The target is 4-diphosphocytidyl-2-C-methyl-D-erythritol kinase from Piscirickettsiaceae, an enzyme of isoprenoid precursor synthesis. The site combines an exposed β-strand with a neighbouring helix near the C-terminus and the loops around them. A 92-residue minibinder meets it with three strands, their adjoining loops and its second helix.

Target sequence: MLNVTGQRADGYHELQTVFQLIAISDWLNFTPTKTGKVELNCSSVALANENNIVMRAAKLLQQYSACDLGVDIVLKKILPMGAGLGGGSSDAATTLVVLNALWGLGYSLQQLAELGVTLGADVPIFVLGESAWAEGIGDEITPMALPENWFVVVNSEHHCSTREVFSHNSLTRDNSAITIRDFLGGQQENVCLPVVREMNRELDGIYRQFAEFSKVYMTGTGSSMFAKCGTRQEAVTLSEQLPDSWAKWAVKGVNKSPLQMSLKQFLCRKDVTFVELE

Starting binder sequence: MRRERLGNLSPEELKELAEEIMEELGFDLEDVDILVYEDPEEGYQVLILWIKEDGRFAIFRNGKEDYDDSVTYEDLVEALEMVKEERRRKRQ

Backbone model:
Amino acid sequence: MLNVTGQRADGYHELQTVFQLIAISDWLNFTPTKTGKVELNCSSVALANENNIVMRAAKLLQQYSACDLGVDIVLKKILPMGAGLGGGSSDAATTLVVLNALWGLGYSLQQLAELGVTLGADVPIFVLGESAWAEGIGDEITPMALPENWFVVVNSEHHCSTREVFSHNSLTRDNSAITIRDFLGGQQENVCLPVVREMNRELDGIYRQFAEFSKVYMTGTGSSMFAKCGTRQEAVTLSEQLPDSWAKWAVKGVNKSPLQMSLKQFLCRKDVTFVELE
Amino acid sequence: MRRERLGNLSPEELKELAEEIMEELGFDLEDVDILVYEDPEEGYQVLILWIKEDGRFAIFRNGKEDYDDSVTYEDLVEALEMVKEERRRKRQ
Repeated sequence: MLNVTGQRADGYHELQTVFQLIAISDWLNFTPTKTGKVELNCSSVALANENNIVMRAAKLLQQYSACDLGVDIVLKKILPMGAGLGGGSSDAATTLVVLNALWGLGYSLQQLAELGVTLGADVPIFVLGESAWAEGIGDEITPMALPENWFVVVNSEHHCSTREVFSHNSLTRDNSAITIRDFLGGQQENVCLPVVREMNRELDGIYRQFAEFSKVYMTGTGSSMFAKCGTRQEAVTLSEQLPDSWAKWAVKGVNKSPLQMSLKQFLCRKDVTFVELE
Repeated sequence: MRRERLGNLSPEELKELAEEIMEELGFDLEDVDILVYEDPEEGYQVLILWIKEDGRFAIFRNGKEDYDDSVTYEDLVEALEMVKEERRRKRQ
């Protein structure tokens, strides 16, 4: 769901949206070093650069803390997710949490979440590891419990710019605000979906094909679309009806990230100490 | 190459498999902590690997059952081989 309730004097839109966590992860390996350098090795050559959100997260934390330590990071993308699915933001959140511990910095999860806003609006959600309601420009976050449906997600290589979508004259900008109760009662519209369908014939074509089988929703202003299913079997069956050429996944929605919860449990163990590496 | 997915393994079975692979790669299991956490409601698994003496830390999620979000045996072997390749020279 995404709703636009106004526009600020600085041009930013007033939003209401829901962040539904899904079970996503990549393989991450962190080797602390004394070199002061942040190095990244990635399974995708296109992602092995300074602009990778993992690299940015590590450097941000290093600068913020004035830390002299470094790290060698290996990132293997096992199930890459496109725009609006939070795969990169999950990797960034993991990087912040792990390096905070490995470098002995002692920041709270709330402090890491606030720092993570500069990496992406959804990074704080992944740091906290809970599904949430968001308001304001997408930065006023309230954890919430969602029905844990199964989803079929379709990612398209076609892209609409967030700026272009929000500046489009077809976007409805004066929608009434809704409550969390209204959302749970079925008011789940993404007001950007009609705009994206108008702007991009290839995305509209994907929408129409997907809609032959299920009600179709869109993530944020991105190119990813999804359907809700009540069971895993329904999600698998739906996924198999869609073209094999599409990047598609049957995934479970979760209210708490298993990755982040497990990481928190591990890092709280008293027999774990990283200070010896210094 | 095996394409068998690992989503049907119990946490203990996944841990034992990972230990076997790490031992074959030449790691001393006394220096390696391999932990599998399972979400009690959803059954998704998170494997955490920590090499105590040099502080190397690896984490990944394994899905449940034999569908899109569970890893294959080959994926696990490849990921653990990358841990070997990321060995740092220790001050030992």

All structures and binding outcomes here are computed predictions, with no affinity measurements behind them.

## Step 1: Arg61Asn

With Arg61Asn, in the binder's third strand, the variant is a far poorer predicted binder than the starting design. Arg61 lies along target Ala23, Ile24 and Ser25 and hydrogen bonds to the backbone of Ala23. With asparagine, the binder cannot be placed reliably on the target. The shorter side chain probably cannot reach across to this loop, and it also lacks the positive charge. Arginine stays.

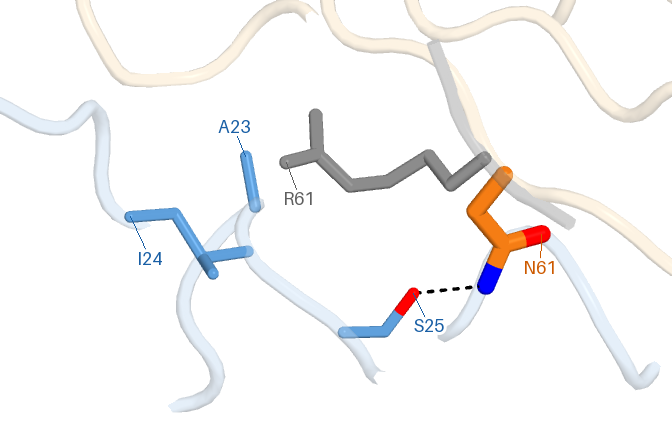
Arg61Asn beside target Ala23, Ile24 and Ser25, with the old side chain in gray, the new one in orange and target residues in blue. Only one of the repeated predictions is pictured each time, with dashes for its possible hydrogen bonds; the text goes by what most predictions agree on, which may be fewer bonds.

## Step 2: Glu53Lys + Asp75Phe

Glu53Lys + Asp75Phe gives a much poorer predicted binder than the start. Binder Glu53 sits in a loop and has no lasting contact with the target, whereas Asp75, in the second helix, forms a salt bridge with target Lys76. Phenylalanine cannot make that bridge, but the charge reversal at position 53 may matter too. No dependable complex emerges, and neither change is kept.

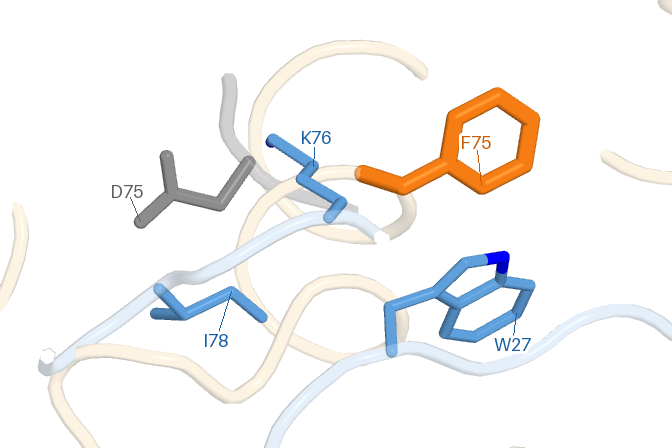
Asp75Phe overlaid on the earlier design's pose, with target Trp27, Lys76 and Ile78.

## Step 3: Asp75Asn

On its own, Asp75Asn makes the design a far poorer predicted binder. Asparagine has nearly the shape of aspartate but lacks the charge that pairs with target Lys76. This suggests that the charge helps locate the second helix in the starting design, although the variant's position is too uncertain to confirm it. Aspartate is retained.

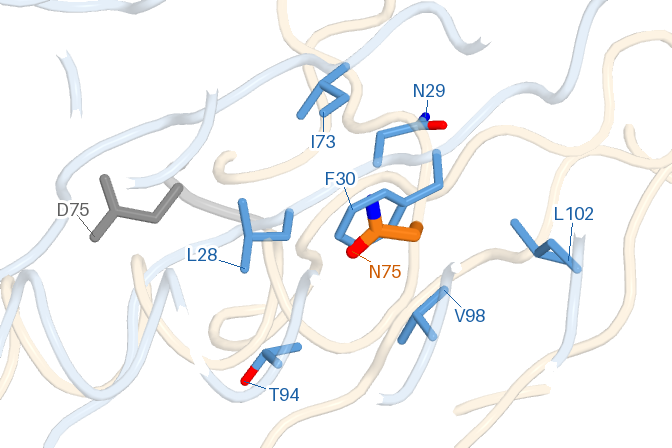
Asp75Asn superimposed on the earlier pose, with target residues including Leu28, Asn29, Phe30 and Ile73.

## Step 4: Phe60Trp

The Phe60Trp variant is a much poorer predicted binder than the start. Binder Phe60 projects from the third strand and rests against target Trp27, beside the backbone hydrogen bonds that join the two proteins. Tryptophan is also aromatic, yet leaves no well-defined complex. Its larger ring may crowd the paired strands, and the change is dropped.

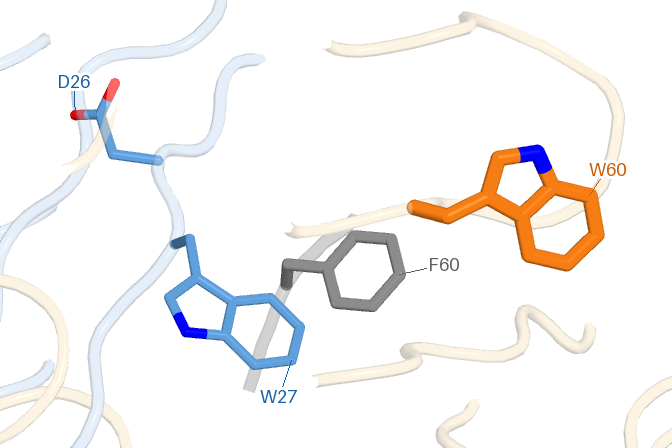
Phe60Trp laid over the earlier pose, next to target Asp26 and Trp27.

## Step 5: Asp54Trp

Asp54Trp, in the loop before the binder's third strand, yields a far poorer predicted binder. Asp54 only grazes target Pro32 and Leu277, so its contacts do not explain why the variant has no settled position. Aspartate often suits tight turns, and a bulky replacement might disturb the binder's own loop. The start remains the best design so far.

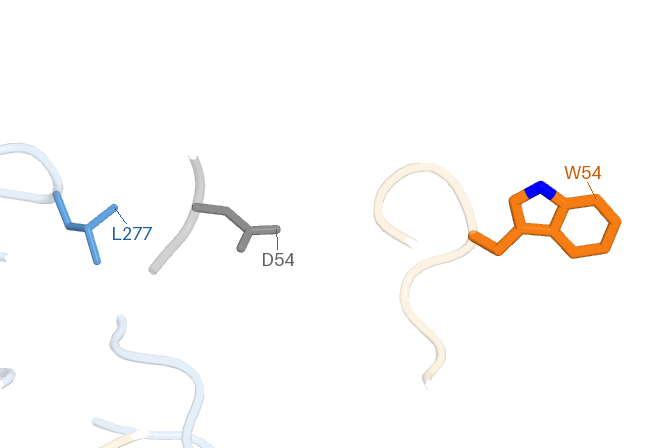
Asp54Trp placed on the earlier pose, with target Leu277.

## Step 6: Val46Tyr + Val71Trp

Combining Val46Tyr + Val71Trp produces a much poorer predicted binder. Binder Val46, in the second strand, fits against Pro258, Leu259 and Ser262 of the target helix, while Val71, in a loop, just brushes target Ile78. The variant has no trustworthy binding geometry. Tyrosine may overfill the space against the helix, but both changes add bulk and either could be responsible. Both are discarded.

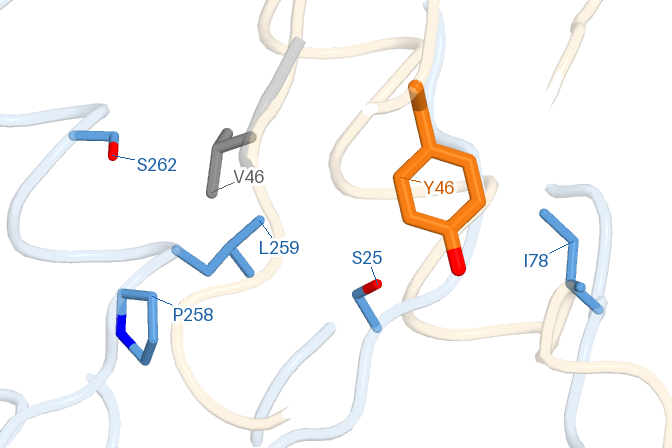
Val46Tyr overlaid on the earlier pose, with target residues including Pro258, Leu259 and Ser262.

## Step 7: Val83Leu

Val83Leu, in the second helix, gives a better predicted binder than the start. Valine scarcely reaches target Trp27 and Asn29, whereas leucine, longer by one carbon, settles against Asn29. Elsewhere, binder Arg61 gains hydrogen bonds to target Ser25 and the Ile24 backbone, plus contact with Pro258, while binder Glu86 leaves target Val74. The extra reach plausibly fills a gap above the target strand. Leu83 is carried forward.

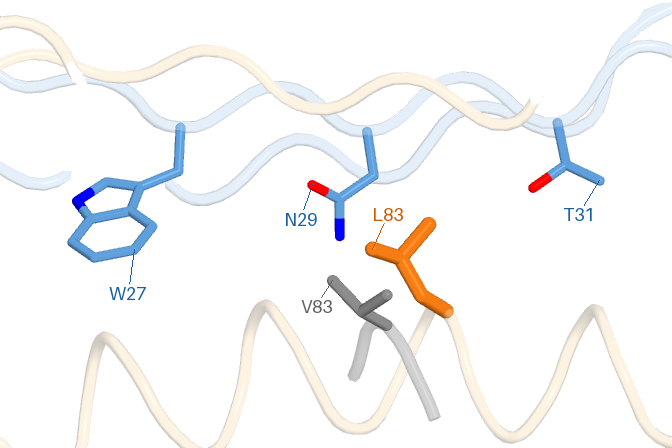
Val83Leu with target Trp27, Asn29 and Thr31.

## Step 8: Arg56Ser

Adding Arg56Ser makes a better predicted binder than the Leu83 design. At the beginning of the binder's third strand, arginine simply leans on target Thr31, whereas serine hydrogen bonds to it. Binder Phe57 gains a backbone hydrogen bond to target Asn29, and binder Asp54 and Tyr67 meet target Thr31 and Trp150 respectively, although Arg61 loses its recent gains. A small polar side chain seems to let the strands pair more snugly. The best design so far now carries Ser56 and Leu83.

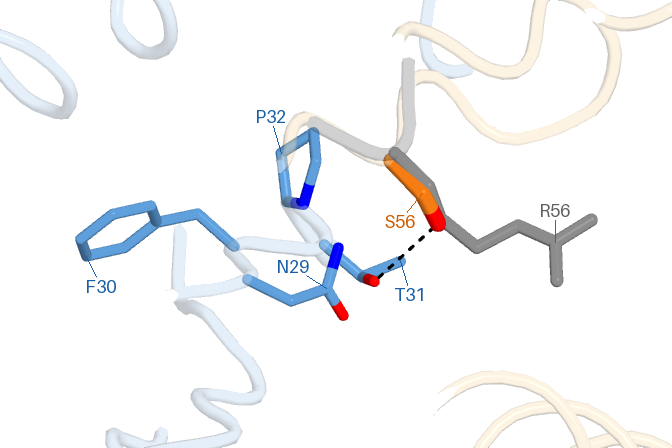
Arg56Ser alongside target Asn29, Phe30, Thr31 and Pro32.

## Step 9: Asp68Ile

The loop change Asp68Ile results in a poorer predicted binder than the best design so far. Aspartate hydrogen bonds to the backbone of target Ala250, and isoleucine trades this for contact with target Trp249. Gains elsewhere, including a salt bridge from binder Asp75 to target Lys76, do not make up the difference. A branched hydrophobic group probably sits less well than a polar one beside exposed backbone. Asp68 stays.

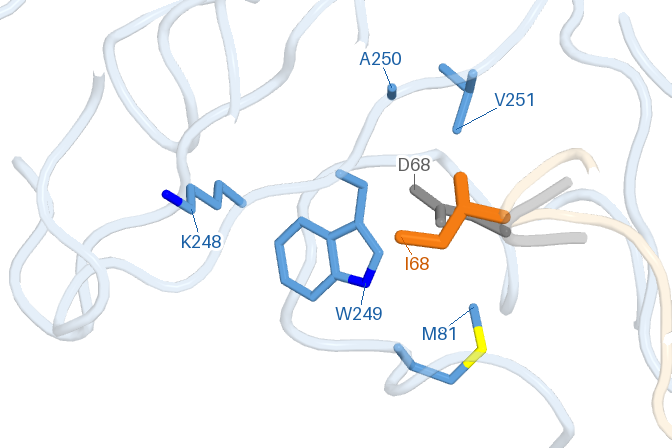
Asp68Ile with target Met81 and the segment from Lys248 to Val251.

## Step 10: Asp68Asn + Ala79Gln

Asp68Asn + Ala79Gln leaves the design a comparable predicted binder. Binder Asn68 loses the bond to target Ala250 and finds no stable partner. In the second helix, Gln79 keeps alanine's contact with target Trp27 and adds hydrogen bonding to Asn29, while binder Phe57 gives up its own bond to that residue. Gains and losses may cancel, or each change may matter little. The pair is not adopted.

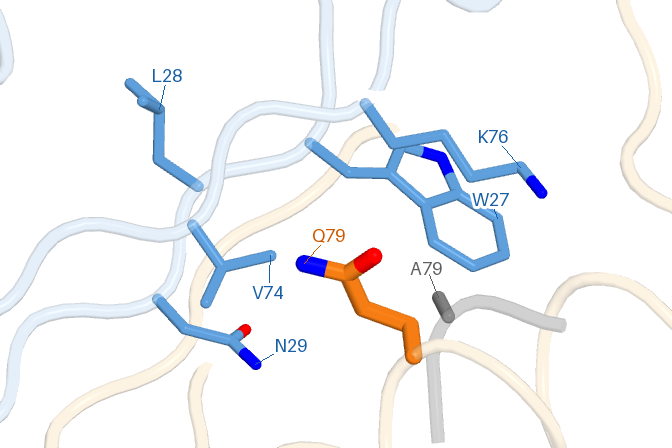
Ala79Gln among target Trp27, Leu28, Asn29, Val74 and Lys76.

## Step 11: Asp33Trp

With Asp33Trp in its first strand, the design is a far poorer predicted binder. Asp33 pairs with target Arg269 in the starting complex but has no persistent contact in the best design so far, so contacts do not readily explain the variant's failure to dock convincingly. An exposed acid may simply suit this edge better than a large ring. The change is set aside.

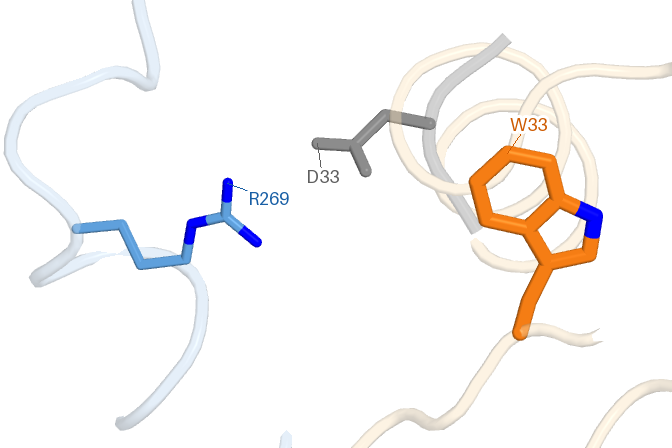
Asp33Trp superimposed on the earlier pose, with target Arg269.

## Step 12: Phe57Gln

Phe57Gln turns the best design so far into a much poorer predicted binder. The backbone of binder Phe57 hydrogen bonds to target Asn29 and Phe30, and its ring sits among target Val98, Leu102, Leu263 and Phe266. Glutamine could in principle keep the backbone bonds, but would put a polar amide into a hydrophobic pocket. The lack of a reliable complex suggests that the ring is an anchor, and it is kept.

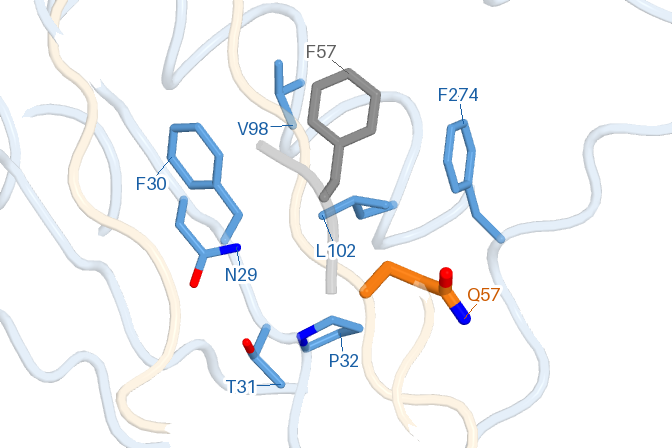
Phe57Gln laid over the earlier pose, with target residues including Phe30, Val98, Leu102 and Phe274.

## Step 13: Trp50Leu + Met82Trp

A far poorer predicted binder results from Trp50Leu + Met82Trp. In the second strand, Trp50 touches target Thr273, while leucine meets Phe266 and Phe274 instead. In the second helix, Met82 lies against target Ser43, Val74 and Lys76, and tryptophan loses Lys76. The bond from binder Phe57 to target Asn29 also disappears. Shrinking one side chain while enlarging another may shift the binder's seating, but their effects cannot be separated. Neither is retained.

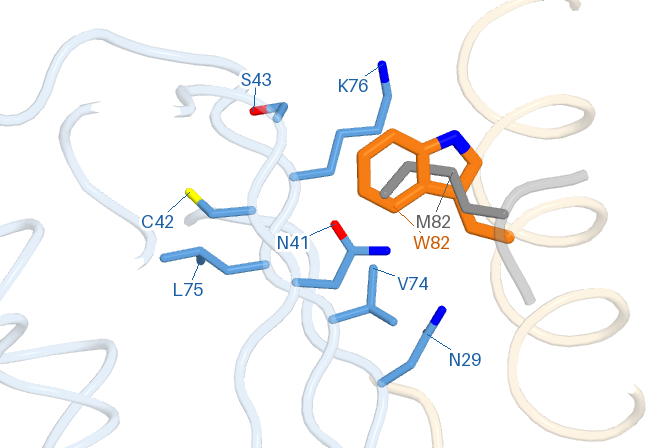
Met82Trp with target residues including Ser43, Val74 and Lys76.

## Step 14: Phe57Ile + Ile59Leu

The Phe57Ile + Ile59Leu variant is a much poorer predicted binder. Both positions belong to the binder's third strand: Phe57 occupies the hydrophobic pocket, and Ile59 pairs its backbone with target Leu28 while touching Leu259 and Leu263. The replacements are still hydrophobic, yet no clear binding mode remains. Shape therefore appears to matter at one or both positions, and the original residues stay.

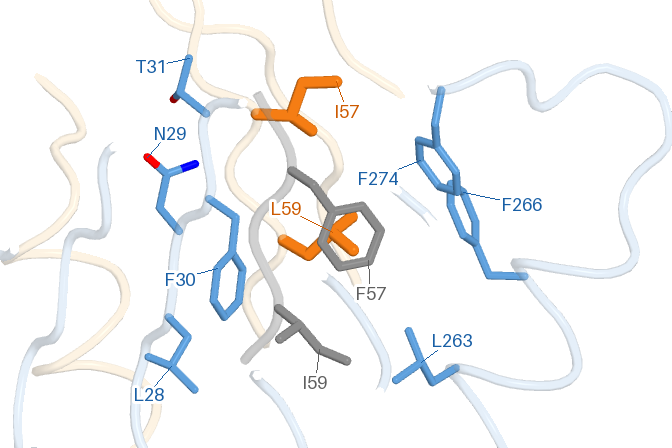
Phe57Ile + Ile59Leu placed on the earlier pose, with target residues including Leu28, Phe30, Leu263 and Phe266.

## Step 15: Leu35Trp + Arg61Lys

As a predicted binder, the Leu35Trp + Arg61Lys variant is about level with the best design so far. In the first strand, Leu35 contacts target Phe266 and Arg269, whereas tryptophan covers Ser262, Gln265 and Phe266. Binder Lys61 loses arginine's hydrogen bond to target Ala23 but touches Ala23 and Ser25. Set beside step 1, this suggests that a long, positive side chain matters more than that particular bond, though Trp35 could be compensating. The pair is not carried forward.

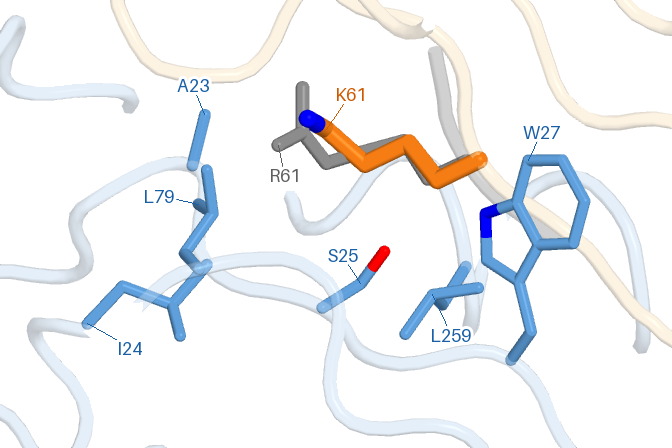
Arg61Lys with target residues including Ala23, Ile24 and Ser25.

## Step 16: Phe60Leu + Asp69Ser

Phe60Leu + Asp69Ser gives a better predicted binder than the best design so far. Binder Phe60 touches target Trp27 and Ile78, and the smaller leucine keeps only Trp27. In the following loop, Asp69 merely skims target Ala23, Leu79 and Met81, whereas serine rests on Ile24 and makes a backbone hydrogen bond to Ser25. Binder Glu42 also gains a bond to the backbone of target Asn255, while binder Val46 and Ile59 lose contact with target Leu259. Less bulk or less charge may let the loop approach more closely, but neither change is tested alone. Both are kept.

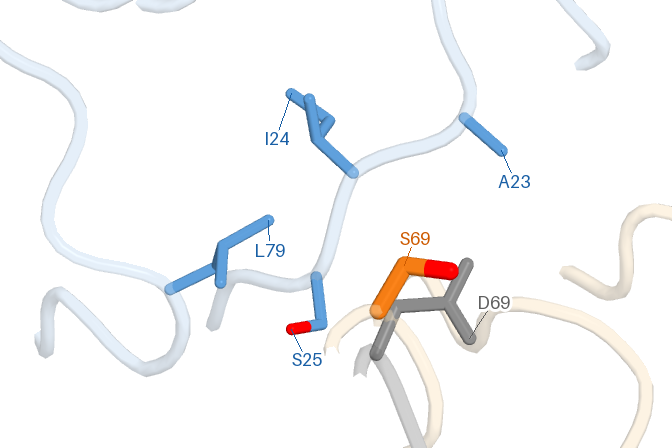
Asp69Ser beside target Ala23, Ile24, Ser25 and Leu79.

## Step 17: Ser56Trp + Tyr67Val

After Ser56Trp + Tyr67Val, the design is a far poorer predicted binder. Binder Trp56 touches target Thr31 without serine's hydrogen bond, much as arginine does in the starting design. Binder Tyr67 spans target Trp150, Val236 and Ala250, while valine keeps Trp150 and meets Arg232 in place of the others. The lost bond and the reduced coverage may both contribute, and neither change is adopted.

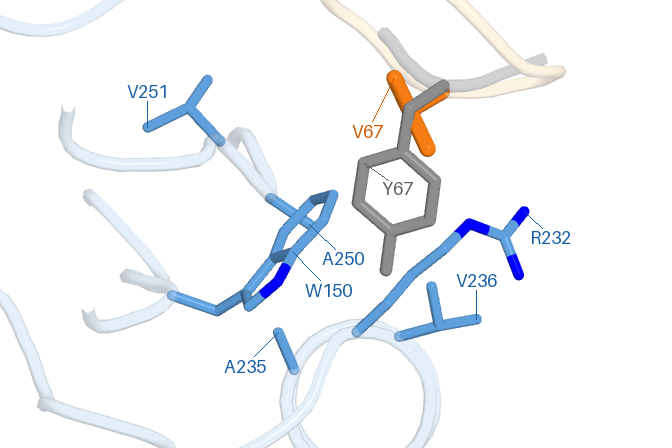
Tyr67Val with target residues including Trp150, Arg232, Val236 and Ala250.

## The resulting design

The best design overall carries Arg56Ser + Phe60Leu + Asp69Ser + Val83Leu. It is a far better predicted binder than the start, and its interface is modelled with confidence.

Final binder sequence: MRRERLGNLSPEELKELAEEIMEELGFDLEDVDILVYEDPEEGYQVLILWIKEDGSFAILRNGKEDYDSSVTYEDLVEALEMLKEERRRKRQ

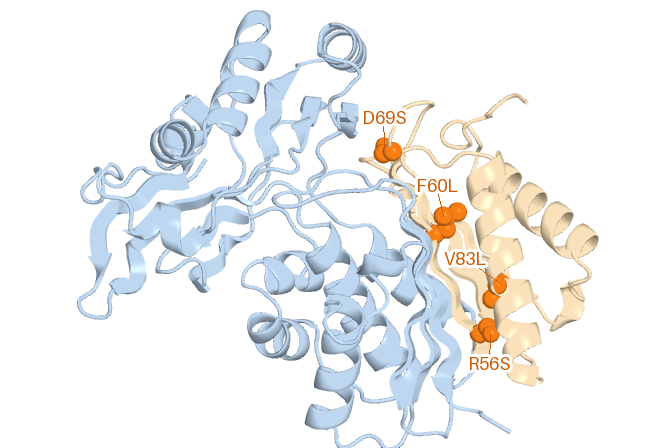
The whole final complex, with the target in pale blue, the binder in pale orange and side chains that differ from the start as orange spheres.

## What this target wants from a binder

The predictions favor a binder strand that pairs with the backbone of target Leu28 and Phe30. Along that strand they prefer a small hydrogen-bonding residue at 56, phenylalanine in the hydrophobic pocket at 57, and moderately sized hydrophobic residues at 59 and 60, here isoleucine and leucine. Position 61 suits a long, positive side chain, and in the final model its arginine forms a salt bridge with target Asp26.

Around this core, the favored design covers the target helix with binder Leu35, Tyr37, Val46, Ile48 and Trp50, and surrounds target Trp27 with binder Ala79, Leu80 and Leu83. In its loop, aromatic Tyr67 lies against target Trp150, followed by small polar residues at 68 and 69. Acidic residues on the second helix face target Lys76.

The predictions argue against shortening binder Arg61 to asparagine, making position 57 polar or 68 hydrophobic, and, at least in the starting design, neutralizing Asp75. They also discourage added aromatic bulk: tryptophan at 33, 54 or 60 is enough to give a far poorer predicted binder, and a new large ring is tolerated only at 35, alongside Arg61Lys. Modest adjustments of length and polarity around the paired strands fare best.